The target was a bacterial SCP2 domain-containing protein.

Target sequence: MATFNDLKSGLETAFVPEGAEGVEATIQINIEDLTNFYVDINDGNLTVEEGEHADPGLTLTFDSQETMEKVFSGDQQAAMGAFMQGKVKFSGDMGLGQKLGSVFKAPE

Starting nanobody, numbered sequentially along its chain: EVQLVESGGGLVQPGGSLTLSCAASGSISDFYVLAWYRQAPGKKRELVAGIIIFLPPVYMDSVKGRFTISRDNAKNSVYLQMNSLRAEDTAVYYCAAARYDPSDPWKELLYWGQGTLVTVSS

The predicted pose of the binder on its target:
Amino acid sequence: MATFNDLKSGLETAFVPEGAEGVEATIQINIEDLTNFYVDINDGNLTVEEGEHADPGLTLTFDSQETMEKVFSGDQQAAMGAFMQGKVKFSGDMGLGQKLGSVFKAPE
Amino acid sequence: EVQLVESGGGLVQPGGSLTLSCAASGSISDFYVLAWYRQAPGKKRELVAGIIIFLPPVYMDSVKGRFTISRDNAKNSVYLQMNSLRAEDTAVYYCAAARYDPSDPWKELLYWGQGTLVTVSS
């Protein structure tokens, strides 16, 4: 079972500052069986804080840590299954979601 | 409410090509999943290819390198380019899409088309 500090460390490790140049995004991430936190990306800089942001551009909600791990594991069929089963919810600017692909390394 | 209508199916020889189209009755720009599934007689429906909003396109292993999924937001359409077709690709192909309900943002809406038949036979 991960903690918020484990998640924060993972995101900091995966962050690609060069892929985040010119990106300004605030993304709220909720994991229903674990923690809620937000990621702020400002022109190559990453901030990760536990809690709720007042005005995120995009909100992602996973029903569990396991679902989040499947979505980001690189297992494309598992990720599609999670979305098609409604285990991932999101709201806000979908264009911000698409920017995430350049901002964080894919897991190996 | 959005309706999905597939077209482009038909009879094709092995090695041939088809392009399937899925026309939506409204905008597809706010869908977080757009996908093609297929179902052969006596088999379960299986994912063929999908677009998930912040992930790379998904393909089942047997179609990688032969099929390409794409979208055209201006035409509210999703496409499946199918090349090097094989007898095992024979199935009814379904378009699927998912987004939130505009009147209830906590409710996911999942849409399916009626299907288009692809037959690969000599």
């Amino acid at each position: 079972m991960a903690t918020f500090n484990d998640l924060k460390s993972g995101l900091e490790t995966a962050f690609v500052p060069e892929g985040a140049e010119g990106v300004e995004a605030t993304i709220q991430i909720n994991i229903e069986d674990l923690t809620n936190f937000y990621v702020d990306i400002n022109d190559g800089n990453l901030t990760v804080e536990e809690g709720e942001h007042a005005d995120p551009g995009l909100t992602l909600t996973f029903d569990s840590q396991e679902t989040m791990e499947k979505v980001f594991s690189g297992d494309q069929q598992a990720a599609m299954g999670a979305f098609m089963q409604g285990k991932v919810k999101f709201s806000g600017d979908m264009g911000l979601g698409q920017k995430l692909g350049s901002v964080f390394k894919a897991p190996e | 409410e959005v309706q999905l209508v597939e077209s482009g199916g038909g009879l094709v020889q092995p090695g041939g090509s088809l392009t399937l189209s899925c026309a939506a009755s409204g905008s597809i720009s706010d869908f977080y999943v757009l996908a093609w599934y297929r179902q052969a007689p006596g088999k379960k429906r299986e994912l063929v290819a999908g677009i998930i909003i912040f992930l790379p396109p998904v393909y089942m292993d047997s179609v990688k390198g032969r099929f390409t999924i794409s979208r055209d937001n201006a035409k509210n359409s999703v496409y499946l380019q199918m090349n090097s077709l094989r007898a095992e690709d024979t199935a009814v192909y379904y378009c699927a899409a998912a987004r939130y309900d505009p009147s209830d943002p906590w409710k996911e809406l999942l849409y399916w088309g009626q299907g288009t038949l692809v037959t690969v036979s000599s």

All structures and effects on binding were predicted by computation, and none was measured.

## Variant 1: position 52

With threonine in place of the binder's Ile52, predicted affinity moved downward. In CDR2, the isoleucine had rested against the target's helical residues Ala79, Met80 and Phe83, whereas the variant could not be placed reliably. A smaller, more polar side chain probably suited this hydrophobic patch poorly.

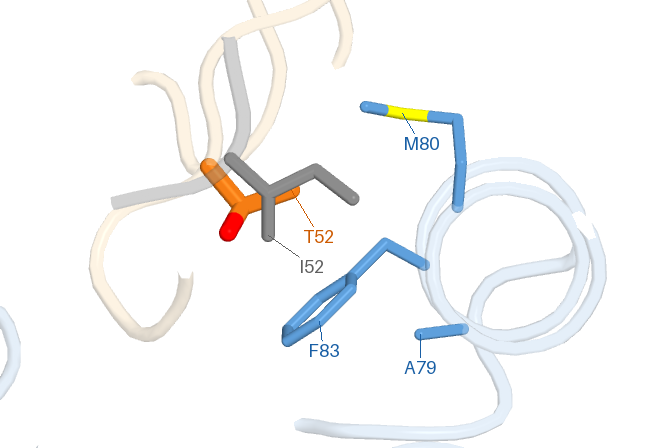
Threonine (orange) in place of Ile52 (gray), with target Ala79, Met80 and Phe83 in blue. Throughout, dashed lines are the polar contacts of just the one model drawn; the description keeps to bonds found in a majority of the models.

## Variant 2: position 96

The variant with phenylalanine in place of Ala96 was predicted to bind less tightly than the parent sequence. The alanine, at the base of CDR3, had only grazed target Met84. No dependable complex emerged with the ring, which may have lacked room.

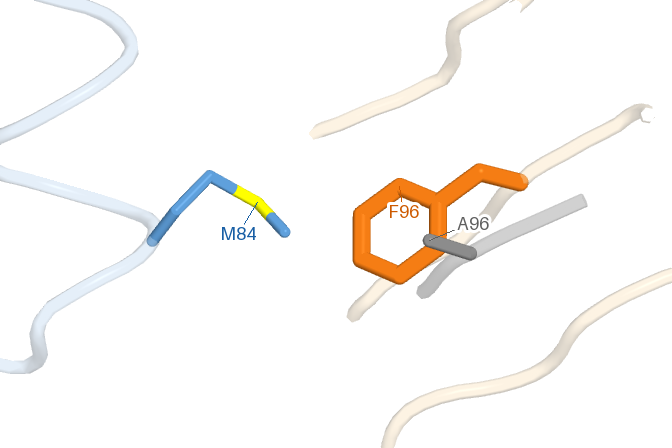
Phenylalanine in place of Ala96, with target Met84.

## Variant 3: position 100

In simulations, the variant with tryptophan in place of Tyr100 was predicted to bind about as favorably as the parent sequence, which was retained. This CDR3 tyrosine had lain against target strand residues Lys89 and Phe90, hydrogen bonding to both backbones. Tryptophan kept the packing and added target Val88 but lost the bond to Lys89, perhaps an even trade.

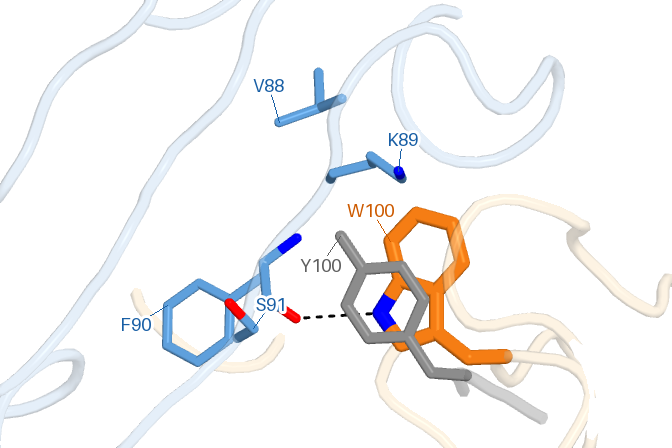
Tryptophan in place of Tyr100, with target Val88, Lys89, Phe90 and Ser91.

## Variant 4: position 52

With phenylalanine in place of Ile52, predicted affinity fell sharply. Isoleucine's contacts with target Ala79, Met80 and Phe83 gave way to an uncertain binding geometry. Together with the threonine result, this suggested that the site required a particular shape as well as hydrophobicity.

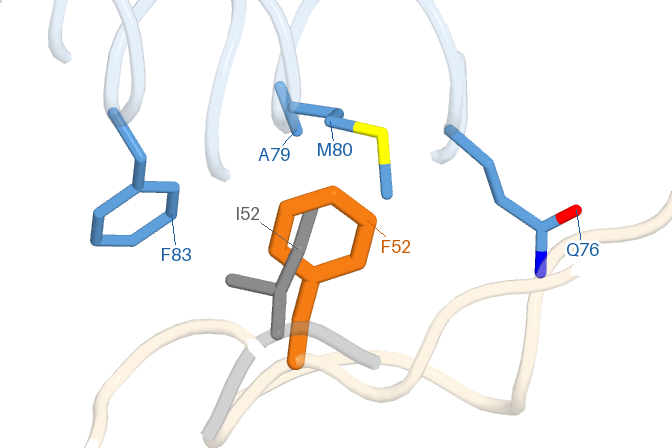
Phenylalanine in place of Ile52, with target Gln76, Ala79, Met80 and Phe83.

## Variant 5: position 31

The variant with tryptophan in place of Phe31 was expected to bind less tightly than the parent sequence. This CDR1 phenylalanine had merely brushed target Met94, and the variant had no trustworthy placement. So faint a contact did not explain the loss.

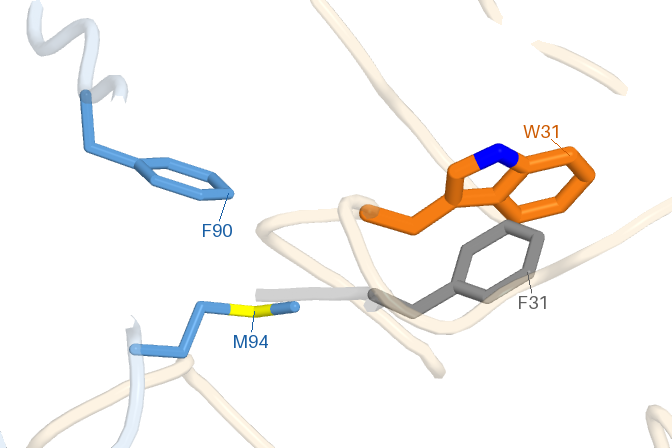
Tryptophan in place of Phe31, with target Phe90 and Met94.

## Variant 6: positions 30 and 33

With serine in place of Asp30 and threonine in place of Val33, modelled binding was less favorable than for the parent sequence. Within CDR1, Asp30 had skimmed target Met94, while Val33 had nestled against target Met80, Phe83 and Met84. The new complex was uncertain. Threonine resembles valine in shape, so its hydroxyl may have been unwelcome among nonpolar neighbors, but neither change was tested alone.

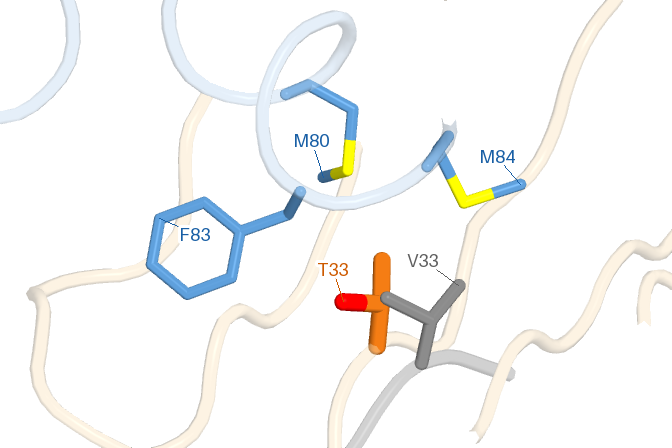
Threonine in place of Val33, with target Met80, Phe83 and Met84.

## Variant 7: positions 52 and 53

With alanine in place of Ile52 and asparagine in place of Ile53, computed affinity moved downward. Ile52 had covered target Ala79, Met80 and Phe83, and Ile53 had met target Phe90, Met94 and Gln98. The variant found no convincing fit, plausibly because the pair of changes stripped hydrophobic surface from CDR2.

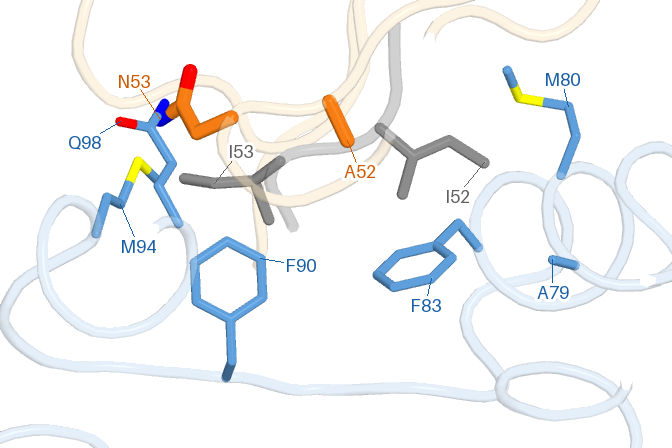
Alanine in place of Ile52 and asparagine in place of Ile53, overlaid on the parent pose, with target Met80, Phe83, Phe90 and Met94.

## Variant 8: position 98

The variant with isoleucine in place of Ala98 was predicted to bind more tightly than the parent sequence. The CDR3 alanine had made no steady contact, but isoleucine reached target Phe83 and Met84, probably filling a hydrophobic gap.

Elsewhere, binder Tyr32 gained contact with target Met94, while Val33 and Phe54 lost target Met84 and Gly97, respectively. Binder Glu108 also lost its hydrogen bond to the target's Gly86 backbone. This variant became the parent sequence.

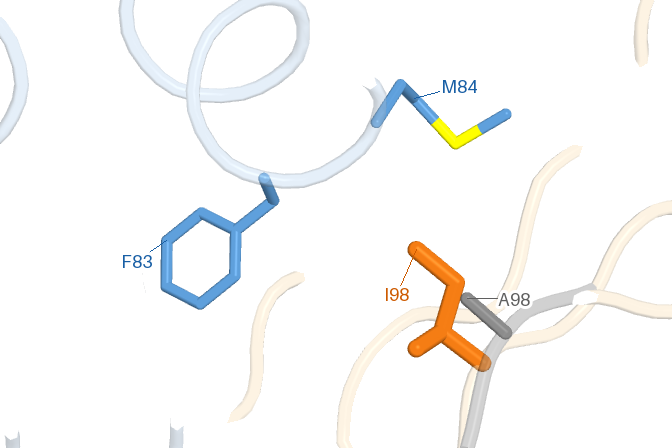
Isoleucine in place of Ala98, with target Phe83 and Met84.

## Variant 9: position 98

In simulations, the variant with aspartate in place of Ile98 was predicted to bind less favorably than the parent sequence. Packing against target Phe83 and Met84 dwindled to a light touch on Phe83. Binder Trp112 also lost Met84, although binder Tyr59 gained a backbone hydrogen bond to target Gln77. A charge is costly to bury beside nonpolar groups, which likely counted against aspartate.

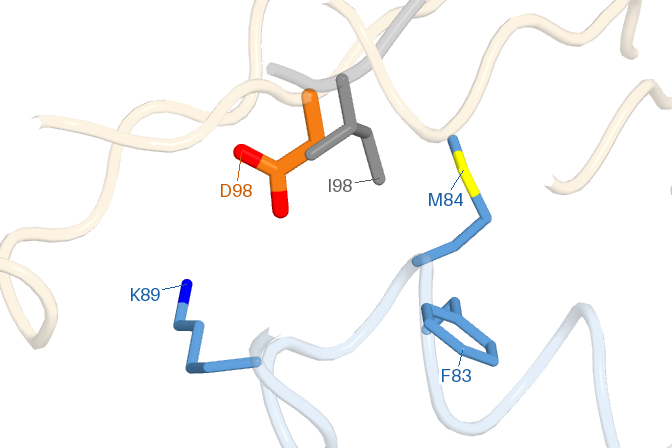
Aspartate in place of Ile98, with target Phe83, Met84 and Lys89.

## Variant 10: position 106

With asparagine in place of Trp106, predicted affinity moved upward. Both side chains at this CDR3 position made only glancing contact with target Lys89, so the contacts left the gain unexplained. Asn106 joined Ile98 in the parent sequence.

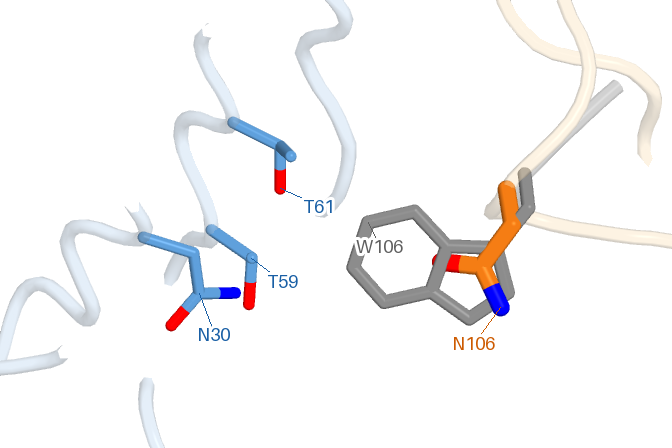
Asparagine in place of Trp106, with target Asn30, Thr59 and Thr61.

## Variant 11: positions 35 and 54

The variant with leucine in place of Ala35 and threonine in place of Phe54 was predicted to bind far less tightly than the parent sequence. Ala35 in CDR1 had just reached target Met80, while Phe54 in CDR2 had occupied a pocket of target Leu60, Val71, Phe72, Phe83 and Phe90. No reliable arrangement remained. An underfilled pocket, crowding by leucine, or both could have been responsible.

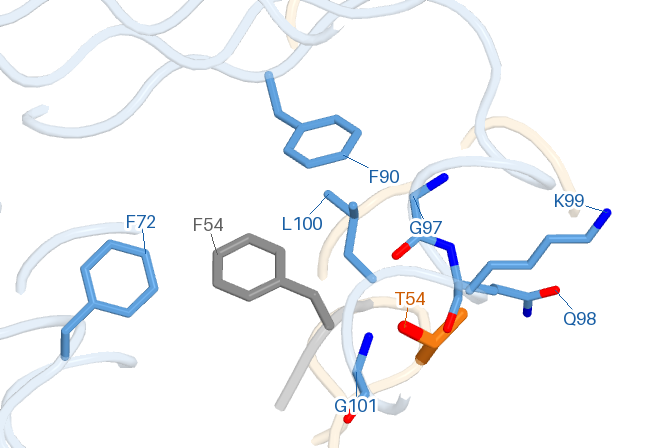
Threonine in place of Phe54, overlaid on the parent pose, with target Phe72, Phe90 and Leu100.

## Variant 12: position 52

With phenylalanine in place of Ile52, now alongside Ile98 and Asn106, modelled binding was far less favorable than for the parent sequence. Ile52 had still contacted target Ala79, Met80 and Phe83, and the ring again left the complex in doubt. The changes in CDR3 had apparently made no room for it.

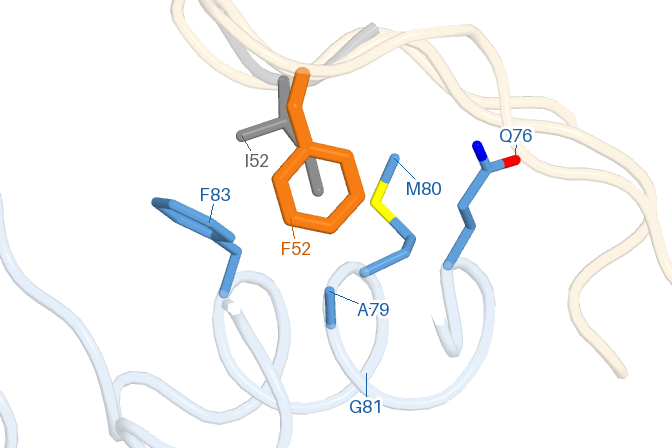
Phenylalanine in place of Ile52, with target Ala79, Met80, Gly81 and Phe83.

## Variant 13: position 103

With arginine in place of Ser103, computed affinity hardly moved. Neither residue at this CDR3 position engaged the target steadily, which probably explained why added length and charge mattered little. Serine stayed in the parent sequence.

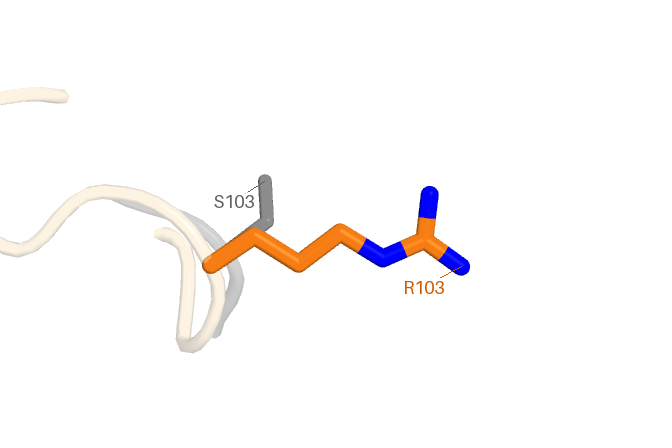
Arginine in place of Ser103, with no target residue near enough to draw.

## Variant 14: positions 51 and 57

The variant with tryptophan in place of Ile51 and isoleucine in place of Pro57 was predicted to bind more tightly than the parent sequence. In CDR2, position 51 exchanged a faint contact with target Met80 for packing against Gln98, and position 57 gave up its slight touch on target Gln76.

Binder Ile98 gained packing against target Phe83, binder Tyr100 shifted from target Met94 to Phe90, and binder Phe54 lost Phe90. The broad tryptophan ring may have helped, as may a loop freed from proline, but their effects were not separated. Both changes were carried forward.

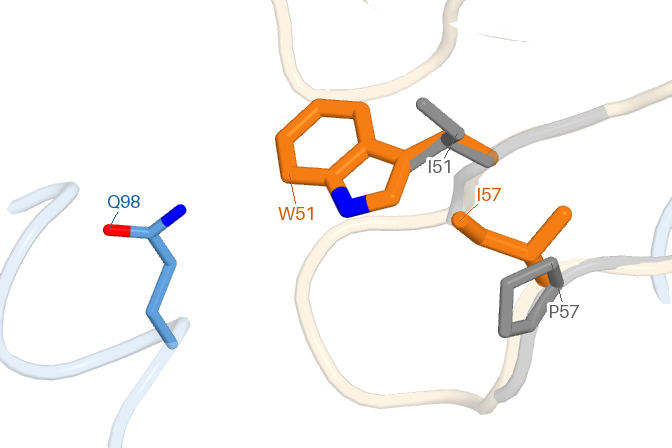
Tryptophan in place of Ile51 and isoleucine in place of Pro57, with target Gln98.

## Variant 15: positions 54 and 108

In simulations, the variant with tyrosine in place of Phe54 and aspartate in place of Glu108 was predicted to bind less favorably than the parent sequence. Tyrosine retained target Val71, Phe72, Phe83 and Leu100 but lost Leu60. In CDR3, the shorter aspartate lay against target Lys89 and lacked the parent's hydrogen bond to the Gly86 backbone.

Binder Tyr32 gained target Met94, and binder Tyr100 lost target Phe90. Either a hydroxyl in the nonpolar pocket or the missing bond could have accounted for the decline.

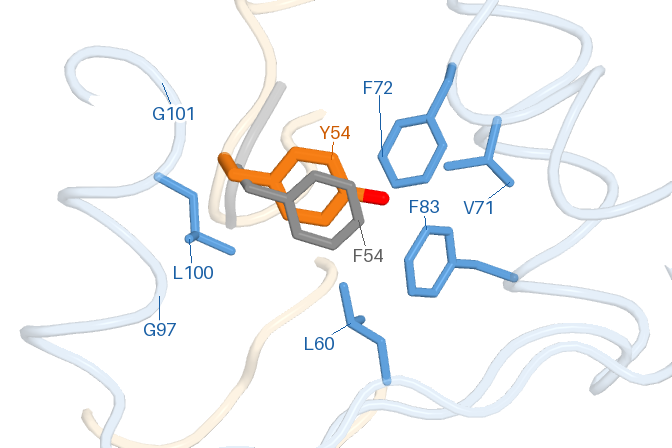
Tyrosine in place of Phe54, with target Leu60, Val71, Phe72, Phe83 and Leu100.

## Variant 16: positions 33 and 54

With tryptophan in place of both Val33 and Phe54, predicted affinity dropped steeply. Valine had fitted against target Met80 and Phe83, and phenylalanine had filled its pocket. The variant could not be positioned with confidence, suggesting too much bulk at one or both sites.

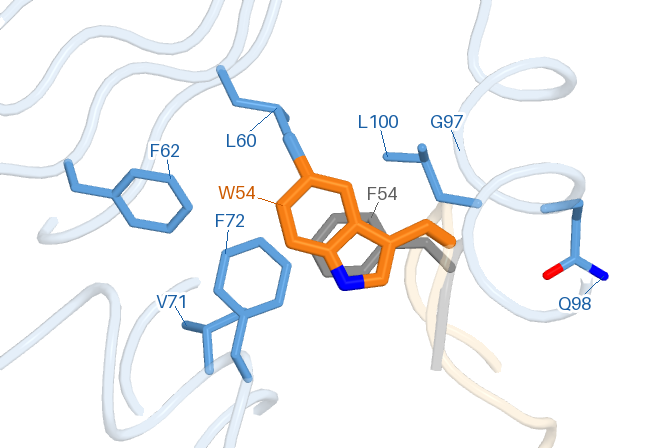
Tryptophan in place of Phe54, with target Leu60, Phe62, Val71, Phe72 and Leu100.

## Variant 17: positions 50 and 54

The variant with isoleucine in place of Gly50 and histidine in place of Phe54 was expected to bind far less tightly than the parent sequence. Gly50 had scarcely met target Met80, Phe54 had sat among hydrophobic pocket residues, and the variant's placement was unresolved. Isoleucine may have crowded CDR2, or histidine may have been too polar for the pocket.

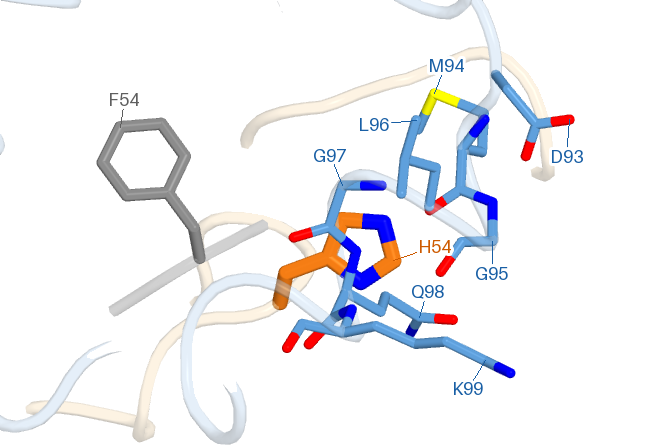
Histidine in place of Phe54, overlaid on the parent pose, with target residues Asp93 through Lys99.

## The final design and the target's preferences

Variant 14 was the best overall, carrying Trp51, Ile57, Ile98 and Asn106. It was predicted to bind far more favorably than the starting nanobody, with a confidently modelled interface.

Final sequence: EVQLVESGGGLVQPGGSLTLSCAASGSISDFYVLAWYRQAPGKKRELVAGWIIFLPIVYMDSVKGRFTISRDNAKNSVYLQMNSLRAEDTAVYYCAAIRYDPSDPNKELLYWGQGTLVTVSS

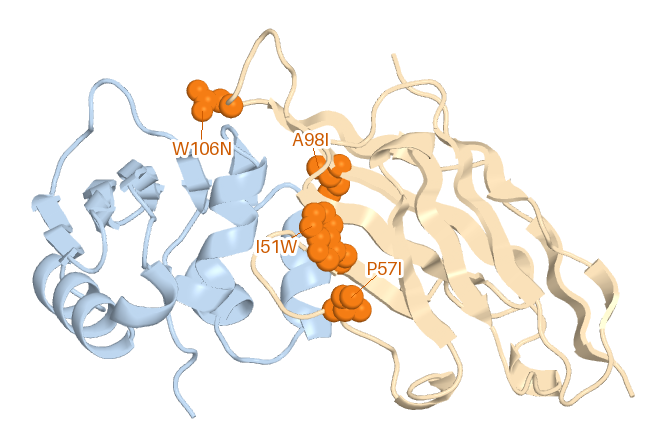
The final complex, with the target pale blue, the binder pale orange and side chains that differ from the start as orange spheres.

The predictions favored closely fitted hydrophobic side chains around the target's Met80, Phe83 and Met84. The clearest cases were isoleucines at binder positions 52 and 98, with framework residues Tyr37, Leu47 and Trp112 touching the same helix. Paired changes less directly supported Val33, Ile53, Phe54 in the pocket, and Glu108 reaching the target backbone. Tyrosine and tryptophan served about equally at position 100. Trp51 and Ile57 were favored as a pair, and Asn106 for no evident structural reason.

The predictions disfavored threonine or phenylalanine at position 52, a negative charge at 98, added bulk at 31 or 96, and every combination tried that replaced Phe54.